The target, a glutaredoxin: MALEKPSRRAHIRQYRESKSFRRSADLNSPSHPDDARRPEITLYSSAICPYCVAAKNFLKSKGQTWREVRIDLDPEARERMVALAKRTSVPQIFIGDTHVGGYDDMIALHRAGGLEPLLEGAA

The starting binder, a nanobody (VHH): QLQLVESGGGLVQAGGSLRLSCTASGSADVYGWFRQGPGKEREFVAYIFTSDGSTYYADSVKGRFTISRDNAKNTLYLQMNSLKSEDTAVYYCAANLKSTSDLLVWGKGTRVTVSS

Predicted structure:
Amino acid sequence: MALEKPSRRAHIRQYRESKSFRRSADLNSPSHPDDARRPEITLYSSAICPYCVAAKNFLKSKGQTWREVRIDLDPEARERMVALAKRTSVPQIFIGDTHVGGYDDMIALHRAGGLEPLLEGAA
Amino acid sequence: QLQLVESGGGLVQAGGSLRLSCTASGSADVYGWFRQGPGKEREFVAYIFTSDGSTYYADSVKGRFTISRDNAKNTLYLQMNSLKSEDTAVYYCAANLKSTSDLLVWGKGTRVTVSS
Repeated sequence: MALEKPSRRAHIRQYRESKSFRRSADLNSPSHPDDARRPEITLYSSAICPYCVAAKNFLKSKGQTWREVRIDLDPEARERMVALAKRTSVPQIFIGDTHVGGYDDMIALHRAGGLEPLLEGAA
Repeated sequence: QLQLVESGGGLVQAGGSLRLSCTASGSADVYGWFRQGPGKEREFVAYIFTSDGSTYYADSVKGRFTISRDNAKNTLYLQMNSLKSEDTAVYYCAANLKSTSDLLVWGKGTRVTVSS
């Protein structure tokens, strides 16, 4: 059985061109924002941090994913967190360039109606 | 000094159930269970917050394990159902005395072995 390599390669090329078209037409694409435009969420955490677990579960409940930075494994990351957040404790949550703070800060922002605009890139 | 003493570990067949207990000598903001399997790092299993009773679980145990606490007895429980061989580990009780700190107090652990 000889697989038709040209047909597989042609299929892969069409798939990649579809993704390129999506990128190049982002200002004229459908109004639904795609995941590539949402700001990245960065969560500074440690393995033993209970409010880090609470923060992750809250973000999951909002359909979000995040980049986790383990300060207990990376001393340079701990120093970066302190410089950026002006805080020594975890969790510290960043949405794009915006420092939201710890778990209590995120919940307070959510209750004030300010979290969703940040998650969508509008704040 | 807060002391944590685990009990209830043992040998159990896959698909079986086991309940772990942890008696605390004092108060903490958060109680939890961690485990360490052979050749693995210690991993989070579950937390319970004393302020509102909220619980949180690792994805690997959701739906099978239940953390609970008896406030009157100052005792933490982990009910483990539908046990799998990958649940074989030393289970540690843990407590966070202040929720604004990363510091945990650890028990000495209790071994759970799940045989197939």

The site includes the target's loop residues Ile48, Cys49 and Ser89 and its helical residues Pro50, Tyr51, Val53, Ala54, Asn57 and Asp104. Numbering is sequential along each chain, with no antibody scheme, and residues belong to the binder unless assigned to the target. All structures and binding effects here are computed, and none is measured. Each mutant is compared with the parent, the best design so far.

What does p.Val30Ile do to the starting design?

Result: It ranks far worse. Val30 rests against target Pro50, whereas the isoleucine mutant has no reliably modelled binding position. The difference is a single methylene group, which suggests there is little spare room here.

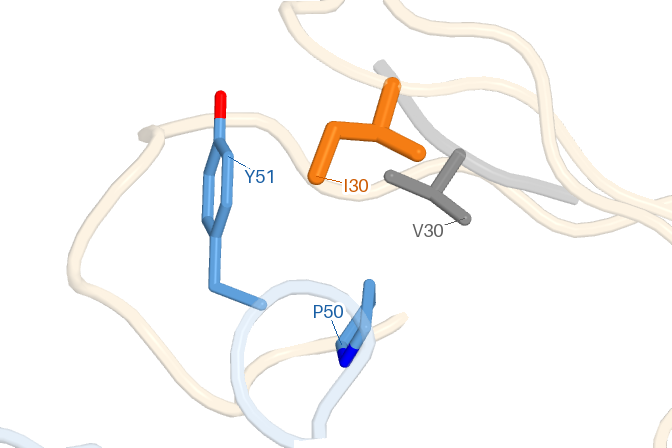
Close-up of p.Val30Ile, with the old side chain in gray, the new one in orange, and target Pro50 and Tyr51 in blue. Each close-up shows one of several predicted models, with close polar atoms joined by dashes; the description keeps to bonds found in a majority of the models.

How does p.Ser99Arg fare?

Result: It is predicted to be advantageous and becomes the parent. Serine simply lies against target Tyr51. Arginine keeps that contact, hydrogen bonds to the same tyrosine and forms a salt bridge with target Asp104, so its length and positive charge probably both help. Elsewhere, Asp29 gains a hydrogen bond to target Tyr51, while Tyr47 loses its bond to the backbone of target Ile48.

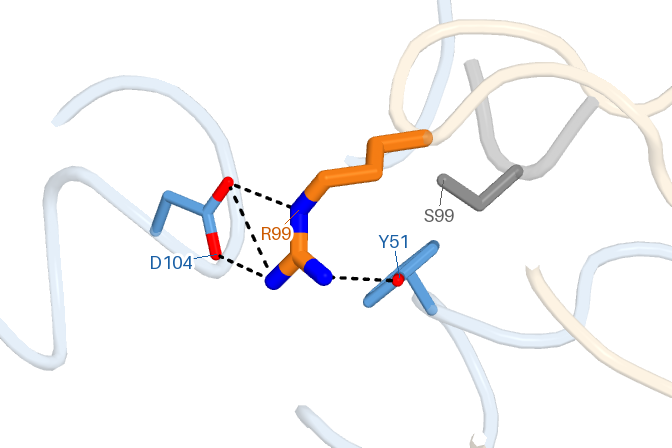
p.Ser99Arg with target Tyr51 and Asp104.

What happens when p.Asp102Trp replaces an acid with a large ring system?

Result: The predicted effect is strongly negative. In the parent, Asp102 hydrogen bonds to target Ser46 and touches target Cys49 and Val90. With tryptophan, no convincing complex emerges, perhaps because the indole is too bulky and cannot accept a hydrogen bond as a carboxylate does.

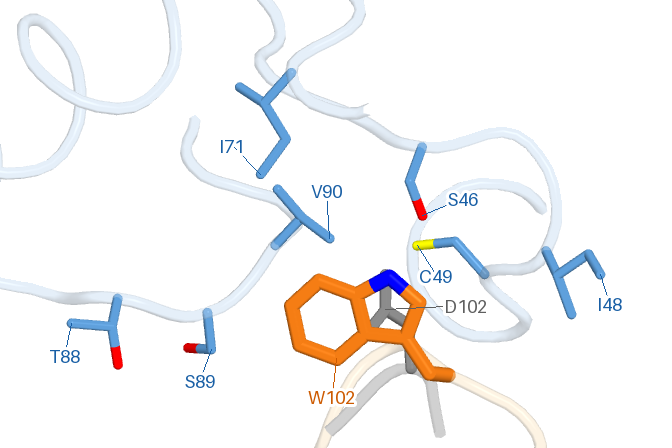
p.Asp102Trp among target residues including Ser46, Cys49 and Val90.

How do p.Val30Lys and p.Tyr47His work together?

Result: The pair comes out far behind in the prediction. Val30 contacts target Pro50 and Tyr51, and Tyr47 covers target Cys49, Pro50 and Val53, but the mutant cannot be placed with confidence. More polar side chains may suit this largely nonpolar patch poorly, though neither mutation can be blamed alone.

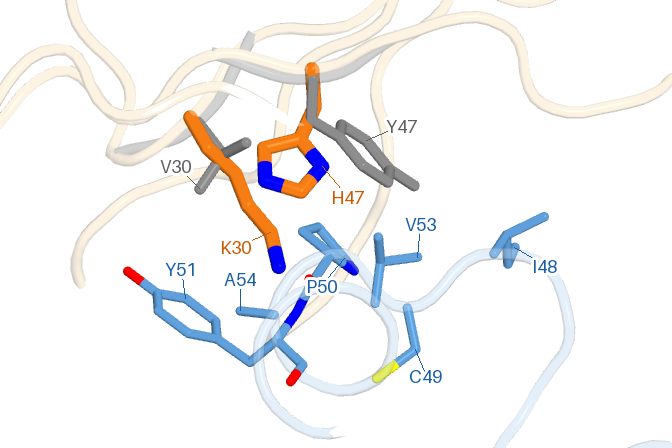
p.Val30Lys and p.Tyr47His overlaid on the parent's pose, near target Cys49, Pro50, Tyr51 and Val53.

What does an aromatic ring do in p.Leu104Phe?

Result: It is predicted to be tolerated, ranking about the same, and is not carried forward. Phenylalanine keeps leucine's contact with target Ile48 and also reaches target Pro50, while Trp106 comes against target Ile48. Extra contact does not necessarily improve a design.

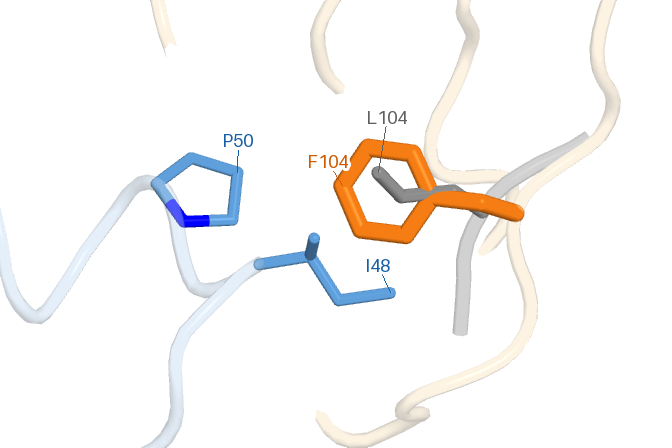
p.Leu104Phe with target Ile48 and Pro50.

What comes of combining p.Asn96Gln and p.Thr100Lys?

Result: This mutant ranks better, and both mutations join Arg99 in the parent. Position 96 lies against target Pro50 before and after, and position 100 only grazes target Ser89 in either form. Trp106 gains contact with target Ile48, but it also does so with p.Leu104Phe, to no benefit. The contacts leave the gain unexplained, and neither mutation can take the credit alone.

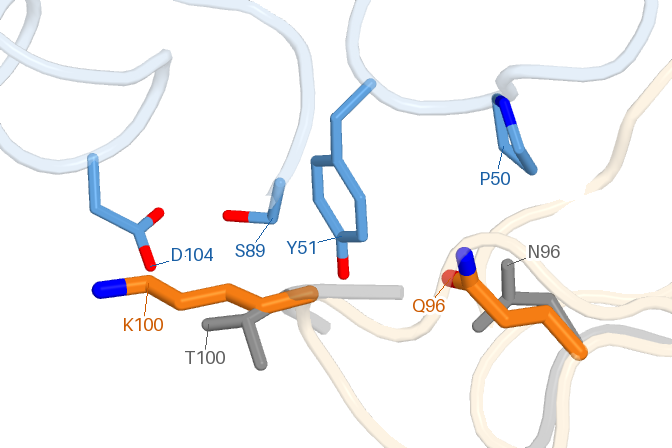
p.Asn96Gln and p.Thr100Lys with target Pro50, Tyr51, Ser89 and Asp104.

How does a flexible side chain perform in p.Tyr47Met?

Result: It is predicted to be severely damaging. Tyrosine spreads across target Cys49, Pro50 and Val53, and with methionine the binding arrangement becomes uncertain. Hydrophobic character alone appears insufficient here.

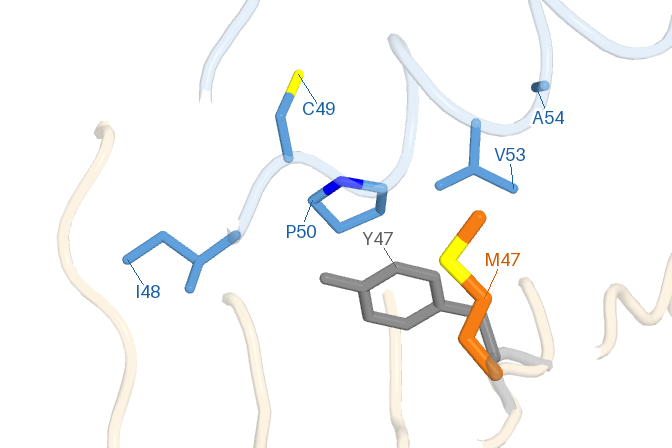
p.Tyr47Met overlaid on the parent's pose, near target Cys49, Pro50 and Val53.

What is the effect of p.Phe49Ile?

Result: The mutant ranks far below the parent. Phe49 sits against target Pro50 and Tyr51, while isoleucine yields no dependable model of the complex. Aromatic rings pack well against proline and tyrosine, and a branched aliphatic chain probably cannot supply the same flat surface.

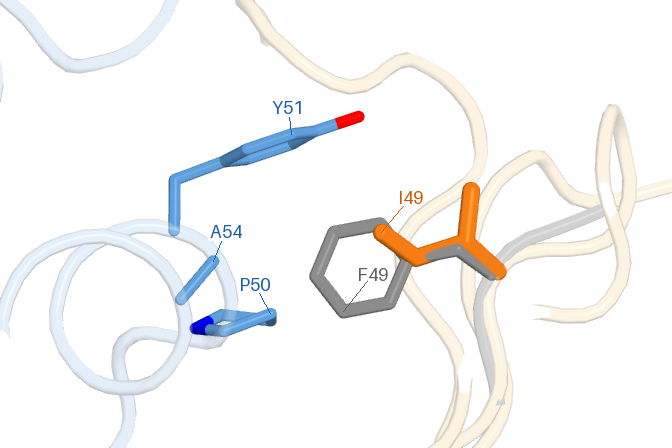
p.Phe49Ile overlaid on the parent's pose, with target Pro50, Tyr51 and Ala54.

How does p.Tyr47Ile compare with the parent?

Result: It ranks worse. Isoleucine still touches target Pro50 and Val53 but no longer reaches target Cys49. Its neighbors adjust: Gln96 shifts from target Pro50 to target Tyr51, Phe49 picks up target Ala54, and Asp29 loses its hydrogen bond to target Tyr51. The new contacts apparently do not make up for the lost ones.

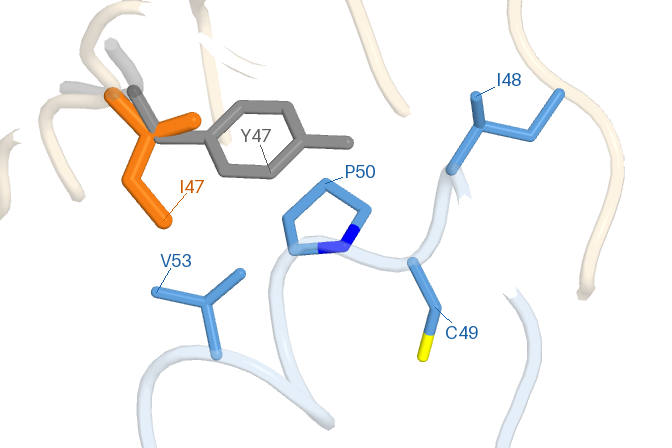
p.Tyr47Ile with target Ile48, Cys49, Pro50 and Val53.

What does a smaller ring do in p.Tyr56His?

Result: It comes out far behind in the prediction. Tyr56 lies along target Val53, Ala54 and Asn57. Histidine stays against the valine and alanine and hydrogen bonds to the asparagine instead of packing against it, while Asp29 loses its bond to target Tyr51. That loss and the reduced ring surface may outweigh the new bond.

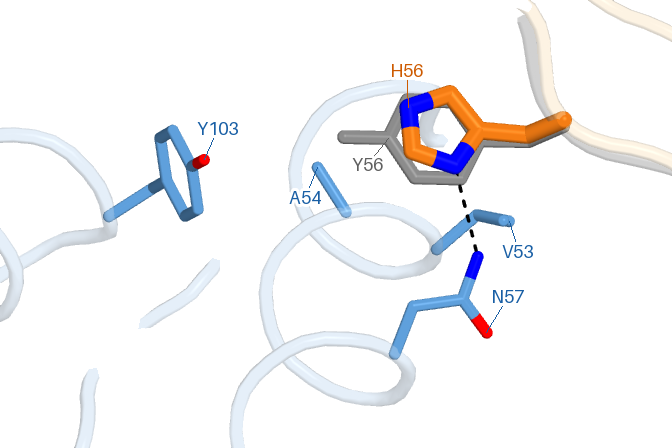
p.Tyr56His with target Val53, Ala54, Asn57 and Tyr103.

And p.Tyr56Met, at the same position?

Result: The predicted effect is strongly negative. Where tyrosine covers target Val53, Ala54 and Asn57, methionine leaves the binder without a credible placement. A narrow, flexible chain may be a poor match for this face of the helix.

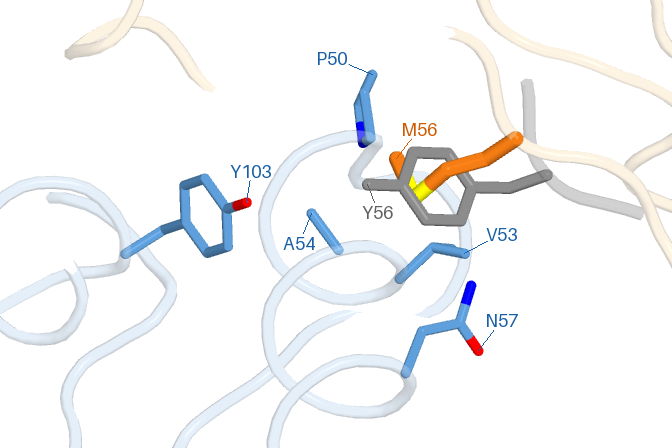
p.Tyr56Met among target residues including Val53, Ala54 and Asn57.

What follows from p.Phe49Leu?

Result: Leucine ranks far worse. The parent's ring rests on target Pro50 and Tyr51, and without it the modelled complex is unreliable. Since leucine and isoleucine both fall short, the missing ring seems to matter more than where the chain branches.

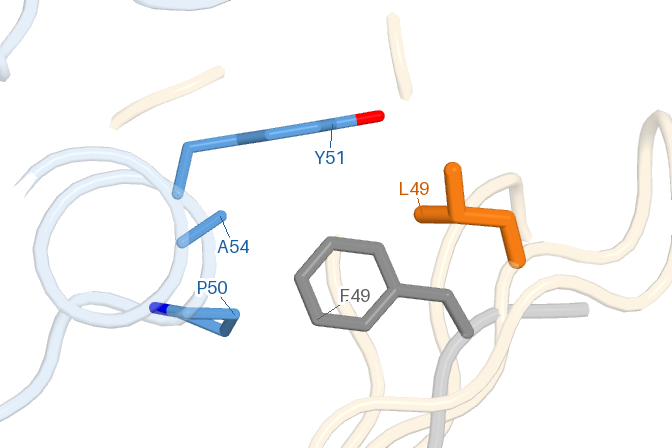
p.Phe49Leu with target Pro50, Tyr51 and Ala54.

How does a mutant carrying p.Val30Phe and p.Lys100Ser fare?

Result: The combination is predicted to be highly damaging. Val30 nestles against target Pro50 and Tyr51 and Lys100 only brushes target Ser89, whereas the mutant has no trustworthy binding geometry. Crowding at position 30 would fit the other larger residues tried there, but the effects of these mutations cannot be separated.

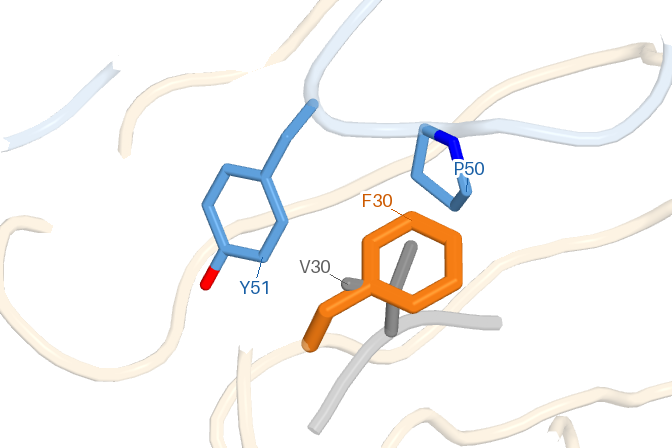
p.Val30Phe with target Pro50 and Tyr51.

What happens when p.Tyr47Phe removes just a hydroxyl group?

Result: The mutant comes out far behind in the prediction. The ring still meets target Pro50 and Val53 but loses target Cys49. Phe49 gains target Ala54 and Gln96 gains target Tyr51, while Asp29 loses its hydrogen bond to that tyrosine. The hydroxyl may help seat the binder, although the contacts do not explain why phenylalanine fares worse than isoleucine.

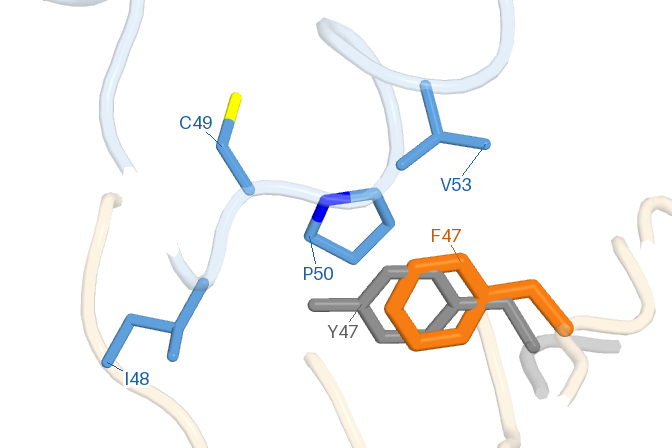
p.Tyr47Phe with target Ile48, Cys49, Pro50 and Val53.

What does a positive charge do in p.Tyr47Arg?

Result: Its predicted effect is large and negative. Tyrosine's fit against target Cys49, Pro50 and Val53 gives way to an ill-defined complex. Those residues offer no acidic partner, which probably makes a charge costly to bury.

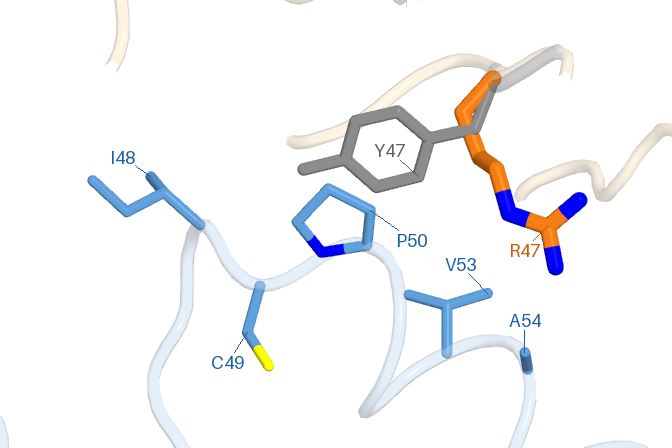
p.Tyr47Arg overlaid on the parent's pose, near target Cys49, Pro50 and Val53.

How does a larger ring perform in p.Tyr56Trp?

Result: Tryptophan ranks far worse. No reliable arrangement replaces tyrosine's contact with target Val53, Ala54 and Asn57. Taken with histidine and methionine, this suggests that the position depends on tyrosine's particular size and shape.

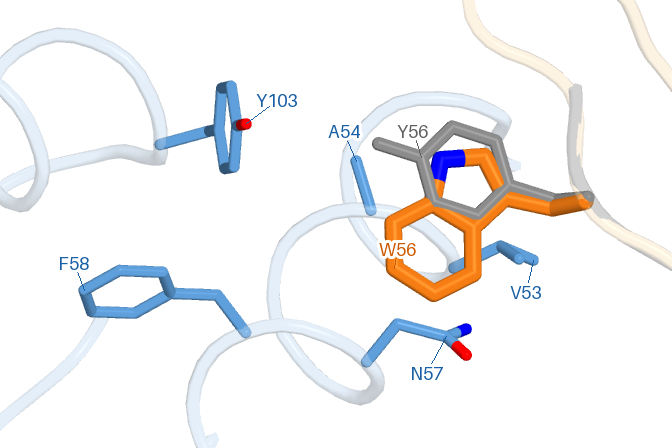
p.Tyr56Trp overlaid on the parent's pose, near target Val53, Ala54 and Asn57.

What about p.Phe49Asp?

Result: It is predicted to be very damaging, and the binder cannot be confidently positioned. Aspartate removes the ring that lies against target Pro50 and Tyr51, and its charge would probably have to shed water with little in return.

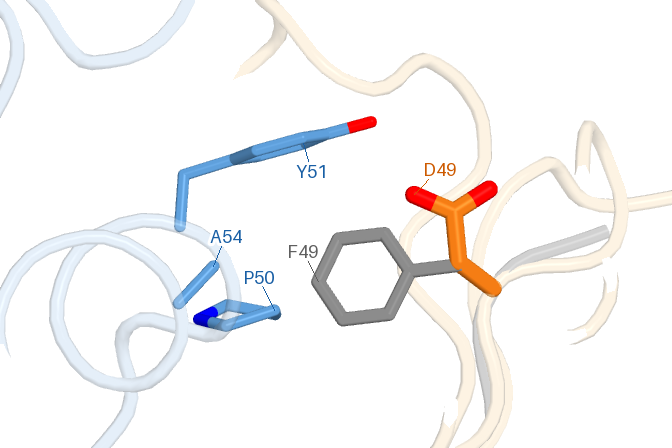
p.Phe49Asp overlaid on the parent's pose, with target Pro50, Tyr51 and Ala54.

What does p.Leu103Phe change?

Result: This mutant comes out ahead in the prediction and becomes the parent. Leu103 has no consistent contact with the target, and phenylalanine only skims target Ile48. So light a touch hardly explains the gain, and an effect on the shape of the binder's own loop is only a possibility.

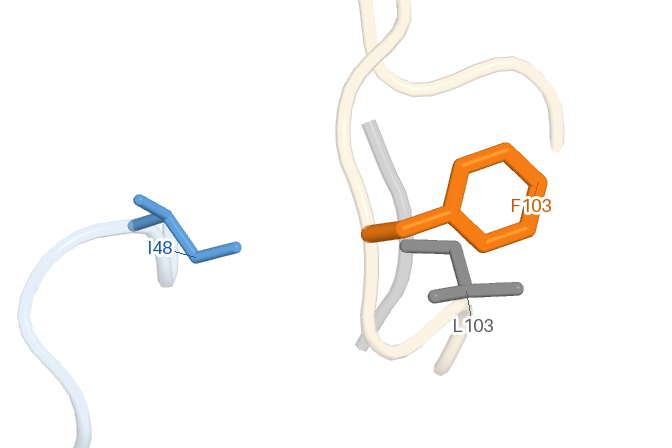
p.Leu103Phe with target Ile48.

Which design is best overall?

It carries p.Asn96Gln, p.Ser99Arg, p.Thr100Lys and p.Leu103Phe, and ranks far better than the start. Its sequence is: QLQLVESGGGLVQAGGSLRLSCTASGSADVYGWFRQGPGKEREFVAYIFTSDGSTYYADSVKGRFTISRDNAKNTLYLQMNSLKSEDTAVYYCAAQLKRKSDFLVWGKGTRVTVSS

Its interface is predicted with confidence. Asp29 and Arg99 both hydrogen bond to target Tyr51, and Tyr47 again bonds to the backbone of target Ile48. Phe34 and Leu104 rest against target Ile48, and Phe44 against target Val53. Lys62 lies near target Lys60, a possible repulsion that no mutant tests.

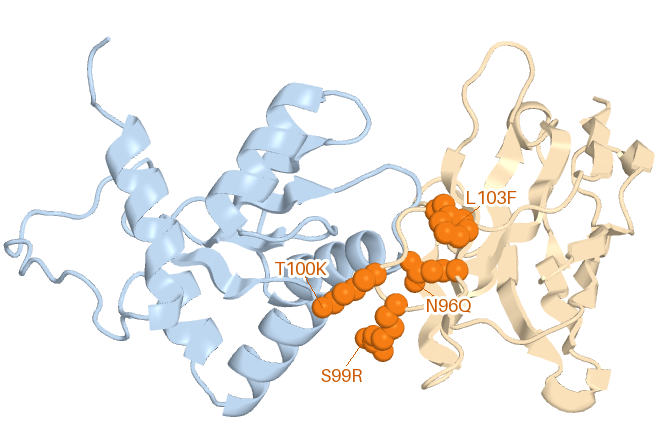
The whole final complex, with the target in pale blue, the binder in pale orange and the side chains that differ from the start as orange spheres.

What does this target want from a binder?

The predictions favor a closely fitted, largely aromatic surface over the target's stretch from Ile48 to Asn57. That means tyrosine at binder position 47, hydroxyl included, phenylalanine at 49 against target Pro50 and Tyr51, and tyrosine at 56 along the helix, with a small valine at 30. Beside this core they favor arginine at 99, which reaches target Tyr51 and Asp104. They also prefer Phe103 and the pairing of Gln96 with Lys100, for less clear reasons, and accept leucine or phenylalanine at binder position 104.

They disfavor larger residues at 30, tryptophan at 102, and every replacement tried at 47, 49 and 56, even those that look conservative.